Designing a minibinder against a ribosome hibernation promoting factor

The target is the ribosome hibernation promoting factor of Candidatus Aerophobetes.

Target sequence: MQIDISGSRICITEQIDGYIKKKLSSLNKYFRRILSIRVTIKAEKDAYLTEISVIADGVTVHGNGIDSDLYNSIEAGIHKVNRQAKKHKEKIKSHRSRDTLAGKRTSYLSSPGSSGAEHKTVYTTKEIAKPMTADEAVMQLEMEGSRFFIFLNSNTNQINVAYKKENGAFVVIEPQV

Starting binder sequence: SEEKERIARRLIRFLIRAYEAYGNEEKMIEILREFLNFAQKNRESVRDLNEYAEFAFALYEAQ

Backbone model:
């Protein structure tokens, strides 16, 4: 398990590094094999932004946190990663795994010689900069399990947001003049 | 920069308000339209907006 921790405008001390690694070890109860974990911490004037990405068992799980306190931002990110990992494990129990369907308009890397686990490197960025249709955005929302998915609508050249209602219907919202 | 941070904080607050309005579709849609108008006016990237949405959910769940 490789954990890469980096900071922007903050020095990642051995104490911060050790703390994060200790807390993230709990992910082993949700995943059979963790390929990599990436943690980035950005220090802004009034806040810390922590982003955590976990590549494991053919999926990527993401968590983030923002807080004026460094530890709170880290804990919020870790808490979200743990919740997403638990949701992933619950999906496997109730549904067949769909290793080829997760946002397949994006490029991904397969690592030859990966041992013991079927896994794929899902795309390493969360941005989808290219224009897409509302139908494509709904597919991405569903595959990634996102709550809100922001995209550039190819039909209008405007930024839209998509989300899923409780009843399973999808809503796409356009900016209003 | 300070201006970028201020813009990001306001965008994140819109998204938290949208989560808090879940179940009230009219209010949620209104808040999300305000979010989009503000993001477009400030020329925010789709990449950053999606990062803000993830951060907003984390804050919302922590309450």

Every structure and effect on binding here is a prediction model's estimate, presumably reasonable but never measured.

1. What does one extra methylene group do in the binder's third helix, with p.Val46Ile? Result: The variant scores above the starting design and becomes the running best. Val46 lies against target Phe151, Leu152 and Ile159, whereas Ile46 meets target Ile128 in a shifted pose. Binder Gln40 gains a hydrogen bond to the backbone of target Ile159, while binder Leu32 loses some packing. The benefit may come from this wider resettling as much as from the isoleucine's own contact.

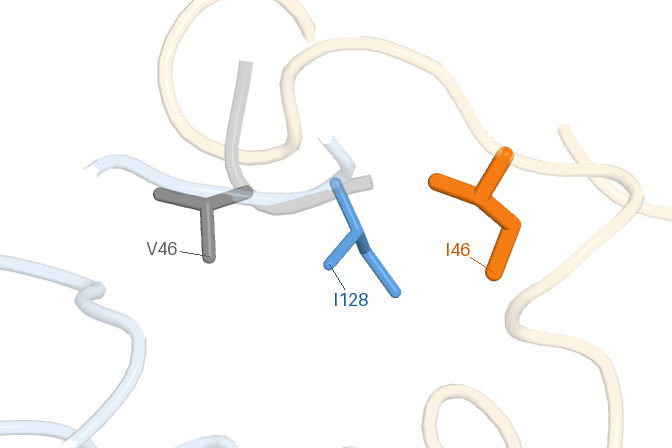
The p.Val46Ile site near target Ile128, with the old side chain gray, the new one orange and target residues blue. The close-ups each come from a single predicted structure, whose polar contacts are dashed; the text follows the consensus of the predictions, so the two can differ.

2. Does it matter if an amide in helix 2 becomes a hydrocarbon, through p.Asn37Leu? Result: This variant underperforms the running best in silico, so Asn37 stays. The asparagine hydrogen-bonds to the backbone of target Gln176. Leucine's side chain cannot do that, and rests against target Pro175 as the pose moves. The nonpolar contact apparently fails to repay the lost bond.

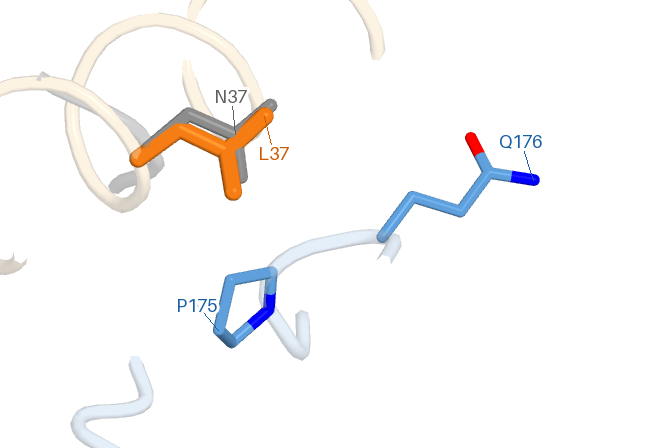
The p.Asn37Leu site with target Pro175 and Gln176.

3. What follows from p.Arg43Tyr, in the loop between helices 2 and 3? Result: The mutation is predicted to be tolerated, but brings no gain and is not kept. Arg43 touches target Ile128 and hydrogen-bonds to both the backbone and side chain of target Asn157. Tyr43 leans on target Ile159 instead, and the binder shifts. Either the new packing compensates, or those hydrogen bonds are worth little.

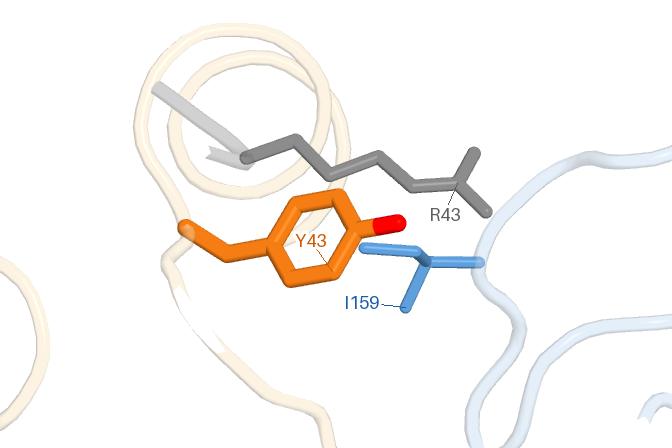
The p.Arg43Tyr site with target Ile159.

4. How does an aromatic ring fare in helix 3, with p.Ile46Phe? Result: It scores about level with the running best, which keeps Ile46. The contact with target Ile128 disappears, and Phe46 only grazes target Ile159. Binder Arg43 and Leu49 also let go of target Ile128, suggesting that this patch is dispensable.

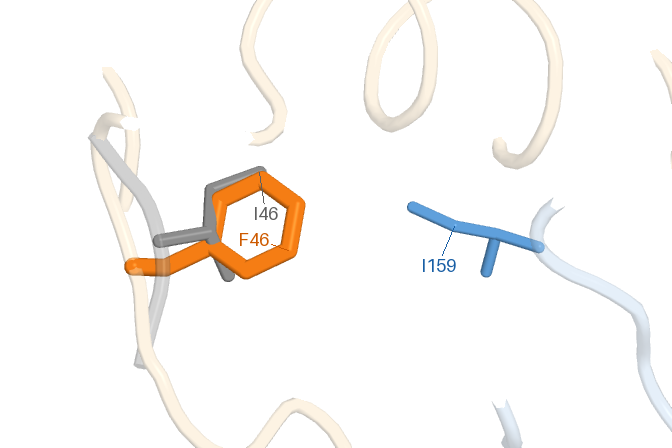
The p.Ile46Phe site with target Ile159.

5. And if p.Asp48Ser removes a negative charge from the same helix? Result: Little changes in silico, and Asp48 remains. Its backbone hydrogen-bonds to the backbones of target Glu127 and Ile128, which Ser48 merely brushes in the shifted pose. New packing elsewhere, including binder Leu15 against target Ile150, may offset the loss.

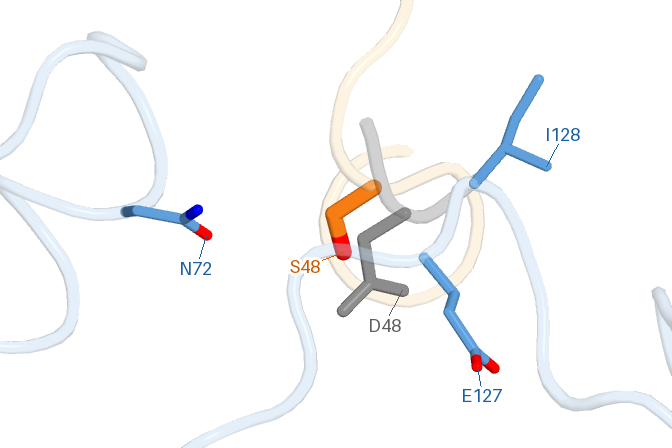
The p.Asp48Ser site with target Asn72, Glu127 and Ile128.

6. What happens in the middle of helix 2 with p.Leu32Tyr? Result: The mutation is predicted to be severely damaging and is discarded. Leu32 nestles against the hydrophobic target residues Phe148 and Ile173. The variant cannot be placed reliably on the target, so its contacts are unknown. Plausibly, a larger, rigid ring tipped with a polar hydroxyl fits this greasy site poorly.

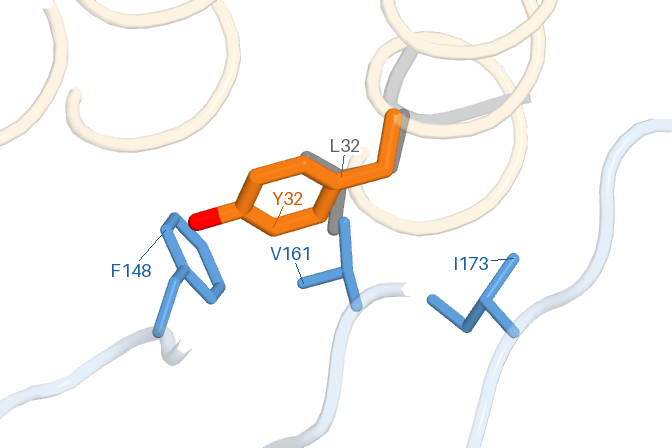
The p.Leu32Tyr variant laid onto the earlier pose, with target Phe148, Val161 and Ile173.

7. What comes of p.Gln40His/p.Arg43His/p.Arg47His/p.Glu51Tyr, spanning helix 2, the loop and helix 3? Result: The combination scores below the running best and is dropped. His40 lacks the glutamine's hydrogen bond to the backbone of target Ile159, and His43 gives up target Asn157 and Ile128. His47 trades packing against target Lys126 for a glancing touch on Thr125. Binder position 51 has no stable partner before or after. The lost polar contacts may contribute, but no single mutation can be blamed.

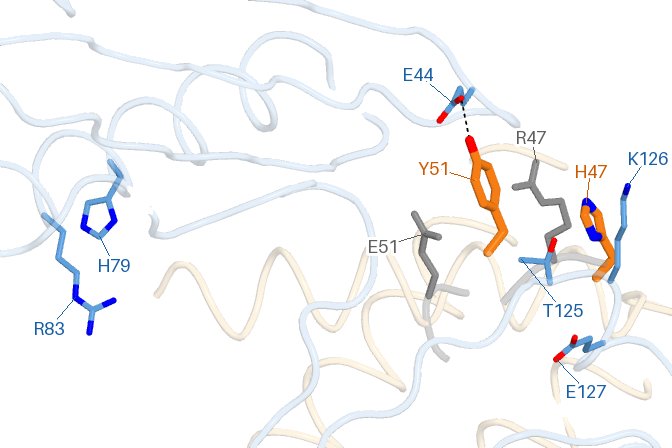
The p.Arg47His/p.Glu51Tyr sites with target Glu44, His79, Arg83, Thr125, Lys126 and Glu127.

8. How does the design respond to p.Ala18Leu/p.Glu25Ala/p.Ile46Phe/p.Arg47Met, spread over all three helices? Result: It scores far below the running best, and none of these mutations is retained. Beforehand, binder Ala18 sits against target Phe148, while binder Glu25 hydrogen-bonds to target Tyr163 and forms a salt bridge with Lys165. Binder Ile46 and Arg47 touch target Ile128 and Lys126, respectively. Afterwards, no trustworthy pose emerges. Since p.Ile46Phe alone is tolerated, crowding at position 18 or lost polar bonds at 25 are candidate causes, though neither is isolated.

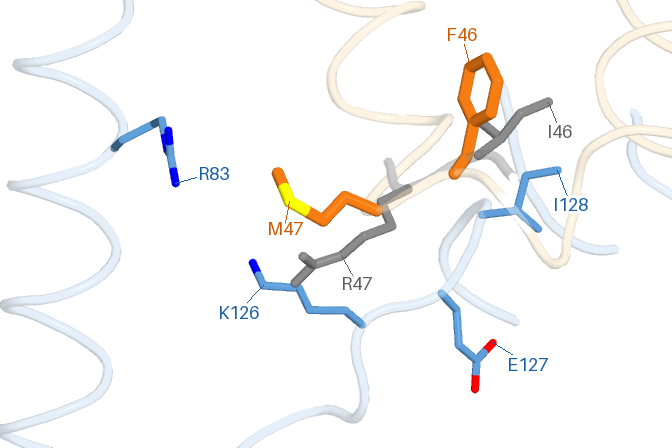
The p.Ile46Phe/p.Arg47Met sites laid onto the earlier pose, with target Arg83, Lys126, Glu127 and Ile128.

9. What does reversing a charge on helix 3 do, with p.Glu51Arg? Result: The mutation is predicted to be advantageous and joins Ile46 in the running best. Neither the glutamate nor the arginine holds a persistent contact with the target here, although the pose shifts. Longer-range electrostatics could play a part, but the contacts do not explain the gain.

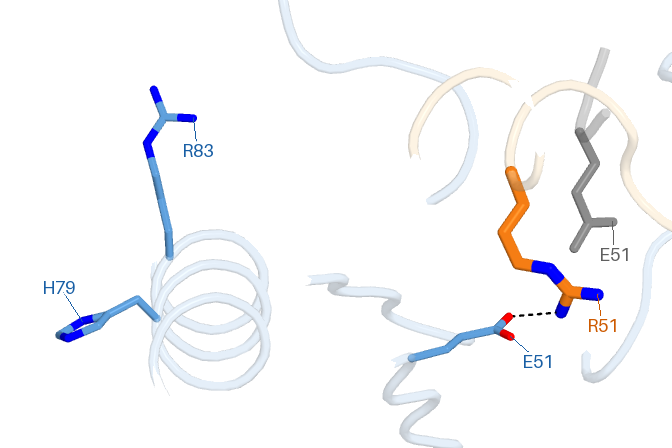
The binder's p.Glu51Arg site with the target's own Glu51, His79 and Arg83.

10. Does the length of an acidic side chain in helix 2 matter, as in p.Glu25Asp? Result: The variant performs on a par with the running best in silico and is not adopted. Asp25 keeps the hydrogen bond to target Tyr163 but loses the salt bridge to Lys165. It gains a bond to the backbone of target Glu166, while approaching that residue's like charge. These effects may roughly cancel.

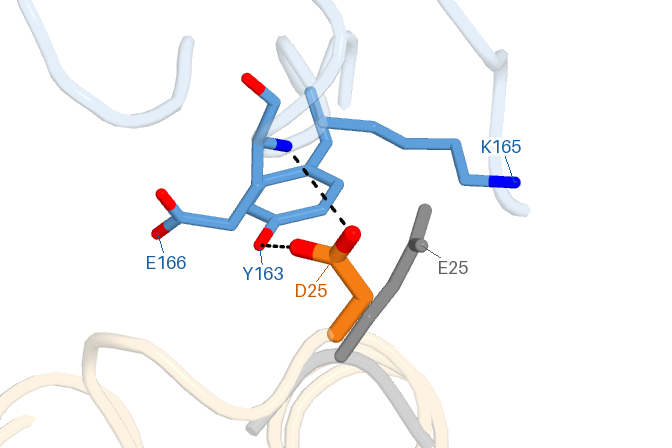
The p.Glu25Asp site with target Tyr163, Lys165 and Glu166.

11. What if p.Ile29Ala trims a hydrophobic side chain one turn along helix 2? Result: The change is predicted to be tolerated, without benefit, and Ile29 stays. Isoleucine presses against target Tyr163 and Ile173, which alanine hardly reaches. Binder Leu32 picks up contacts with target Val161 and Tyr163, perhaps covering for its smaller neighbour.

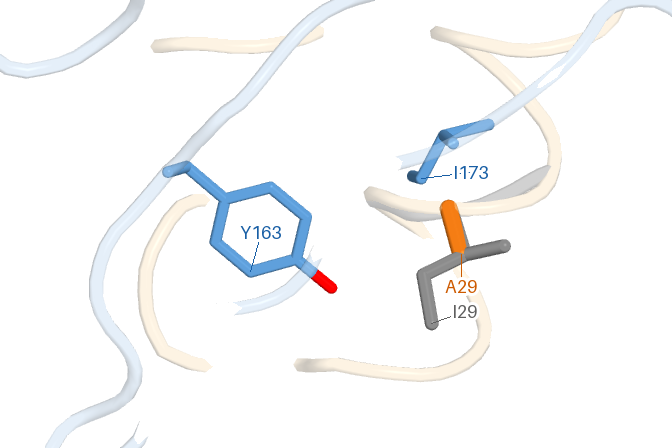
The p.Ile29Ala site with target Tyr163 and Ile173.

12. What is the joint effect of p.Glu25Asp/p.Met28Ser/p.Gln40Arg/p.Asn50Arg, in helices 2 and 3? Result: The set is predicted to stabilize the complex, and all four mutations enter the running best. Asp25 again exchanges the salt bridge with target Lys165 for a bond to the Glu166 backbone. Where Met28 lies against target Phe148 and Tyr163, Ser28 offers Tyr163 a hydrogen bond. Arg40 leaves target Ile159 to reach Pro175 and bond to the Gln176 backbone. Arg50 preserves the bond to the backbone of target Ile150 and adds packing against Phe149. Arginine's length may help by combining nonpolar contact with hydrogen bonding. Because p.Glu25Asp alone is neutral, the gain presumably needs at least one of the others.

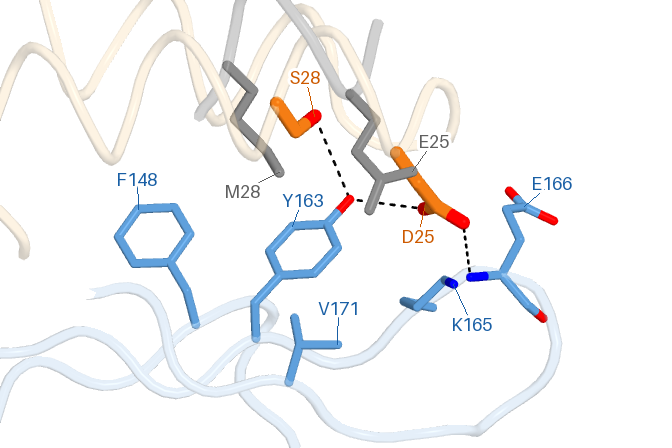
The p.Glu25Asp/p.Met28Ser sites with target Phe148, Tyr163, Lys165, Glu166 and Val171.

13. Where does p.Leu32Phe/p.Leu49Thr/p.Arg51Thr/p.Tyr60Asn, also in helices 2 and 3, leave the design? Result: It underperforms the running best in silico by a wide margin and is set aside. The binder adopts a different pose, although Phe32 keeps the leucine's target partners, Phe148, Val161, Tyr163 and Ile173. Thr49 loses the hydrophobic contact with target Ile150 and Ile159. Thr51 loses the salt bridge that binder Arg51 now makes with target Glu51 in the running best. Tyr60 hydrogen-bonds to target Arg147, whereas Asn60 meets target Phe149 and Ile150. Any of these changes could contribute, including the ring's bulk at position 32.

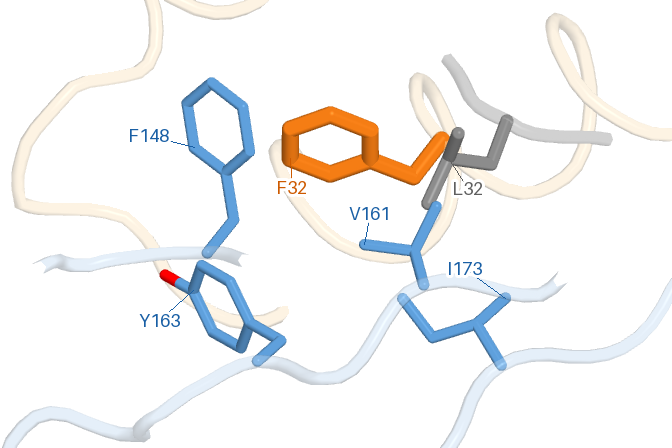
The p.Leu32Phe site with target Phe148, Val161, Tyr163 and Ile173.

14. What does restoring the original valine in helix 3 do now, with p.Ile46Val? Result: The variant scores about the same as the running best, so Ile46 is retained. Both residues touch target Ala129, Phe151 and Ile159, and valine exchanges target Ile150 for Leu152. Isoleucine's earlier advantage seems to depend on the surrounding sequence and pose.

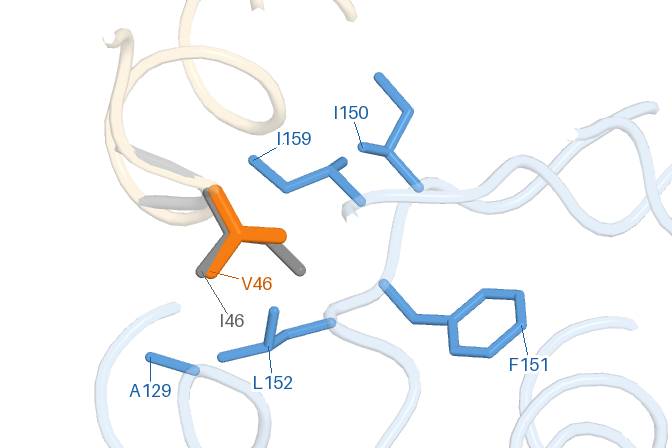
The p.Ile46Val site with target Ala129, Ile150, Phe151, Leu152 and Ile159.

15. How does a small branched side chain compare with a ring further along helix 3, in p.Phe55Val? Result: The mutation is predicted to destabilize the complex and is not kept. Phe55 rests on target Leu49. Val55 instead meets target Tyr19 and Tyr71 in a shifted pose, and binder Arg9 and Ile12 reach target Gln15. The ring may help hold the binder in an orientation that these new contacts cannot make up for.

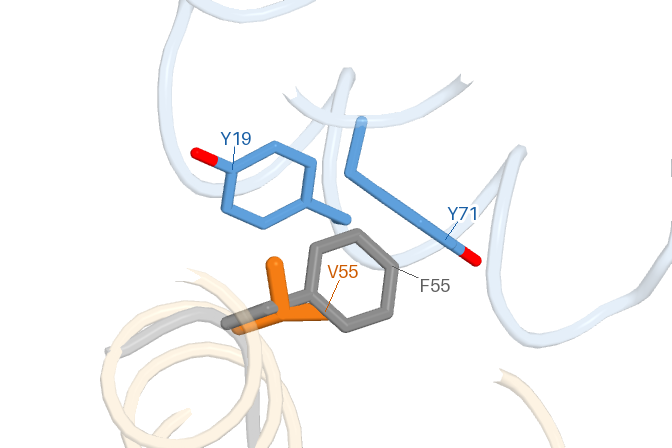
The p.Phe55Val site with target Tyr19 and Tyr71.

16. What about shortening the adjacent acid, with p.Glu54Asp? Result: The predicted effect is neutral, and Glu54 stays. Glutamate hydrogen-bonds to target Asn64, while aspartate finds no lasting partner as the pose shifts. That bond seems to contribute little, perhaps because water can satisfy the same groups.

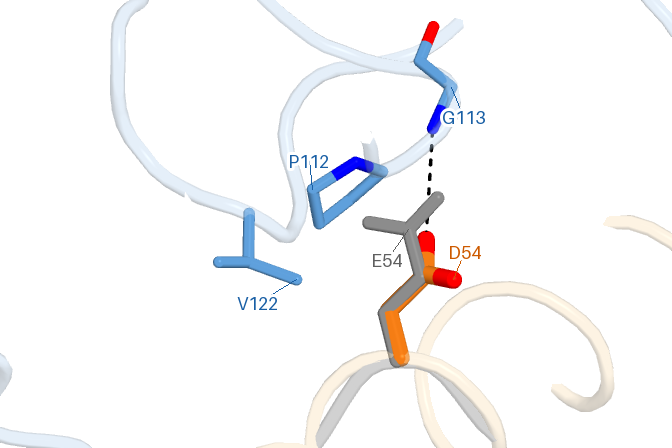
The p.Glu54Asp site with target Pro112, Gly113 and Val122.

The best design overall is variant 12, which carries p.Glu25Asp/p.Met28Ser/p.Gln40Arg/p.Val46Ile/p.Asn50Arg/p.Glu51Arg. It scores far above the starting design, and its interface is predicted with confidence.

Final binder sequence: SEEKERIARRLIRFLIRAYEAYGNDEKSIEILREFLNFARKNRESIRDLRRYAEFAFALYEAQ

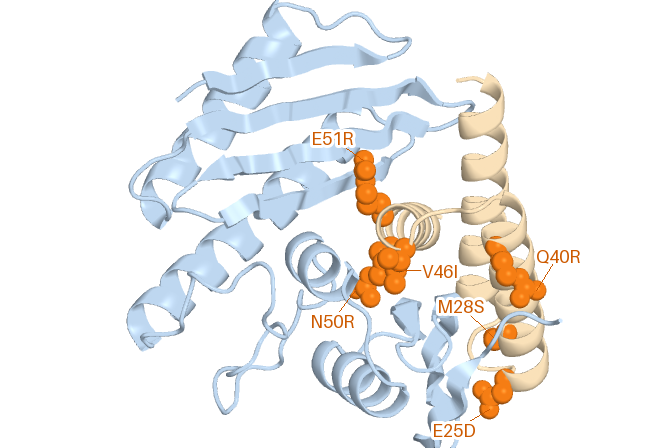
The whole final complex, with the target pale blue, the binder pale orange and side chains that differ from the start as orange spheres.

What, then, does this target want from a binder? The predictions favor a hydrophobic face laid across the target's strand residues Phe148, Ile150, Ile159, Val161, Tyr163 and Ile173. Binder Leu32 and Leu36 form its centre, flanked by Leu15, Ala18, Tyr19, Phe35 and Leu49. Single mutations favor leucine over tyrosine at binder position 32, a hydrogen-bonding asparagine over leucine at 37, arginine over glutamate at 51, and phenylalanine over valine at 55.

Around that face, the predictions favor short polar side chains at binder positions 25 and 28, bonding to target Tyr163, and arginines at 40 and 50, though only as a group. Binder positions 29, 43, 46, 48 and 54 appear more forgiving. The changes to avoid are a bulky polar ring in the hydrophobic centre, loss of binder Asn37's bond to the target backbone, and removal of binder Phe55's ring. Combinations that remove several established contacts at once also tend to fare poorly in silico.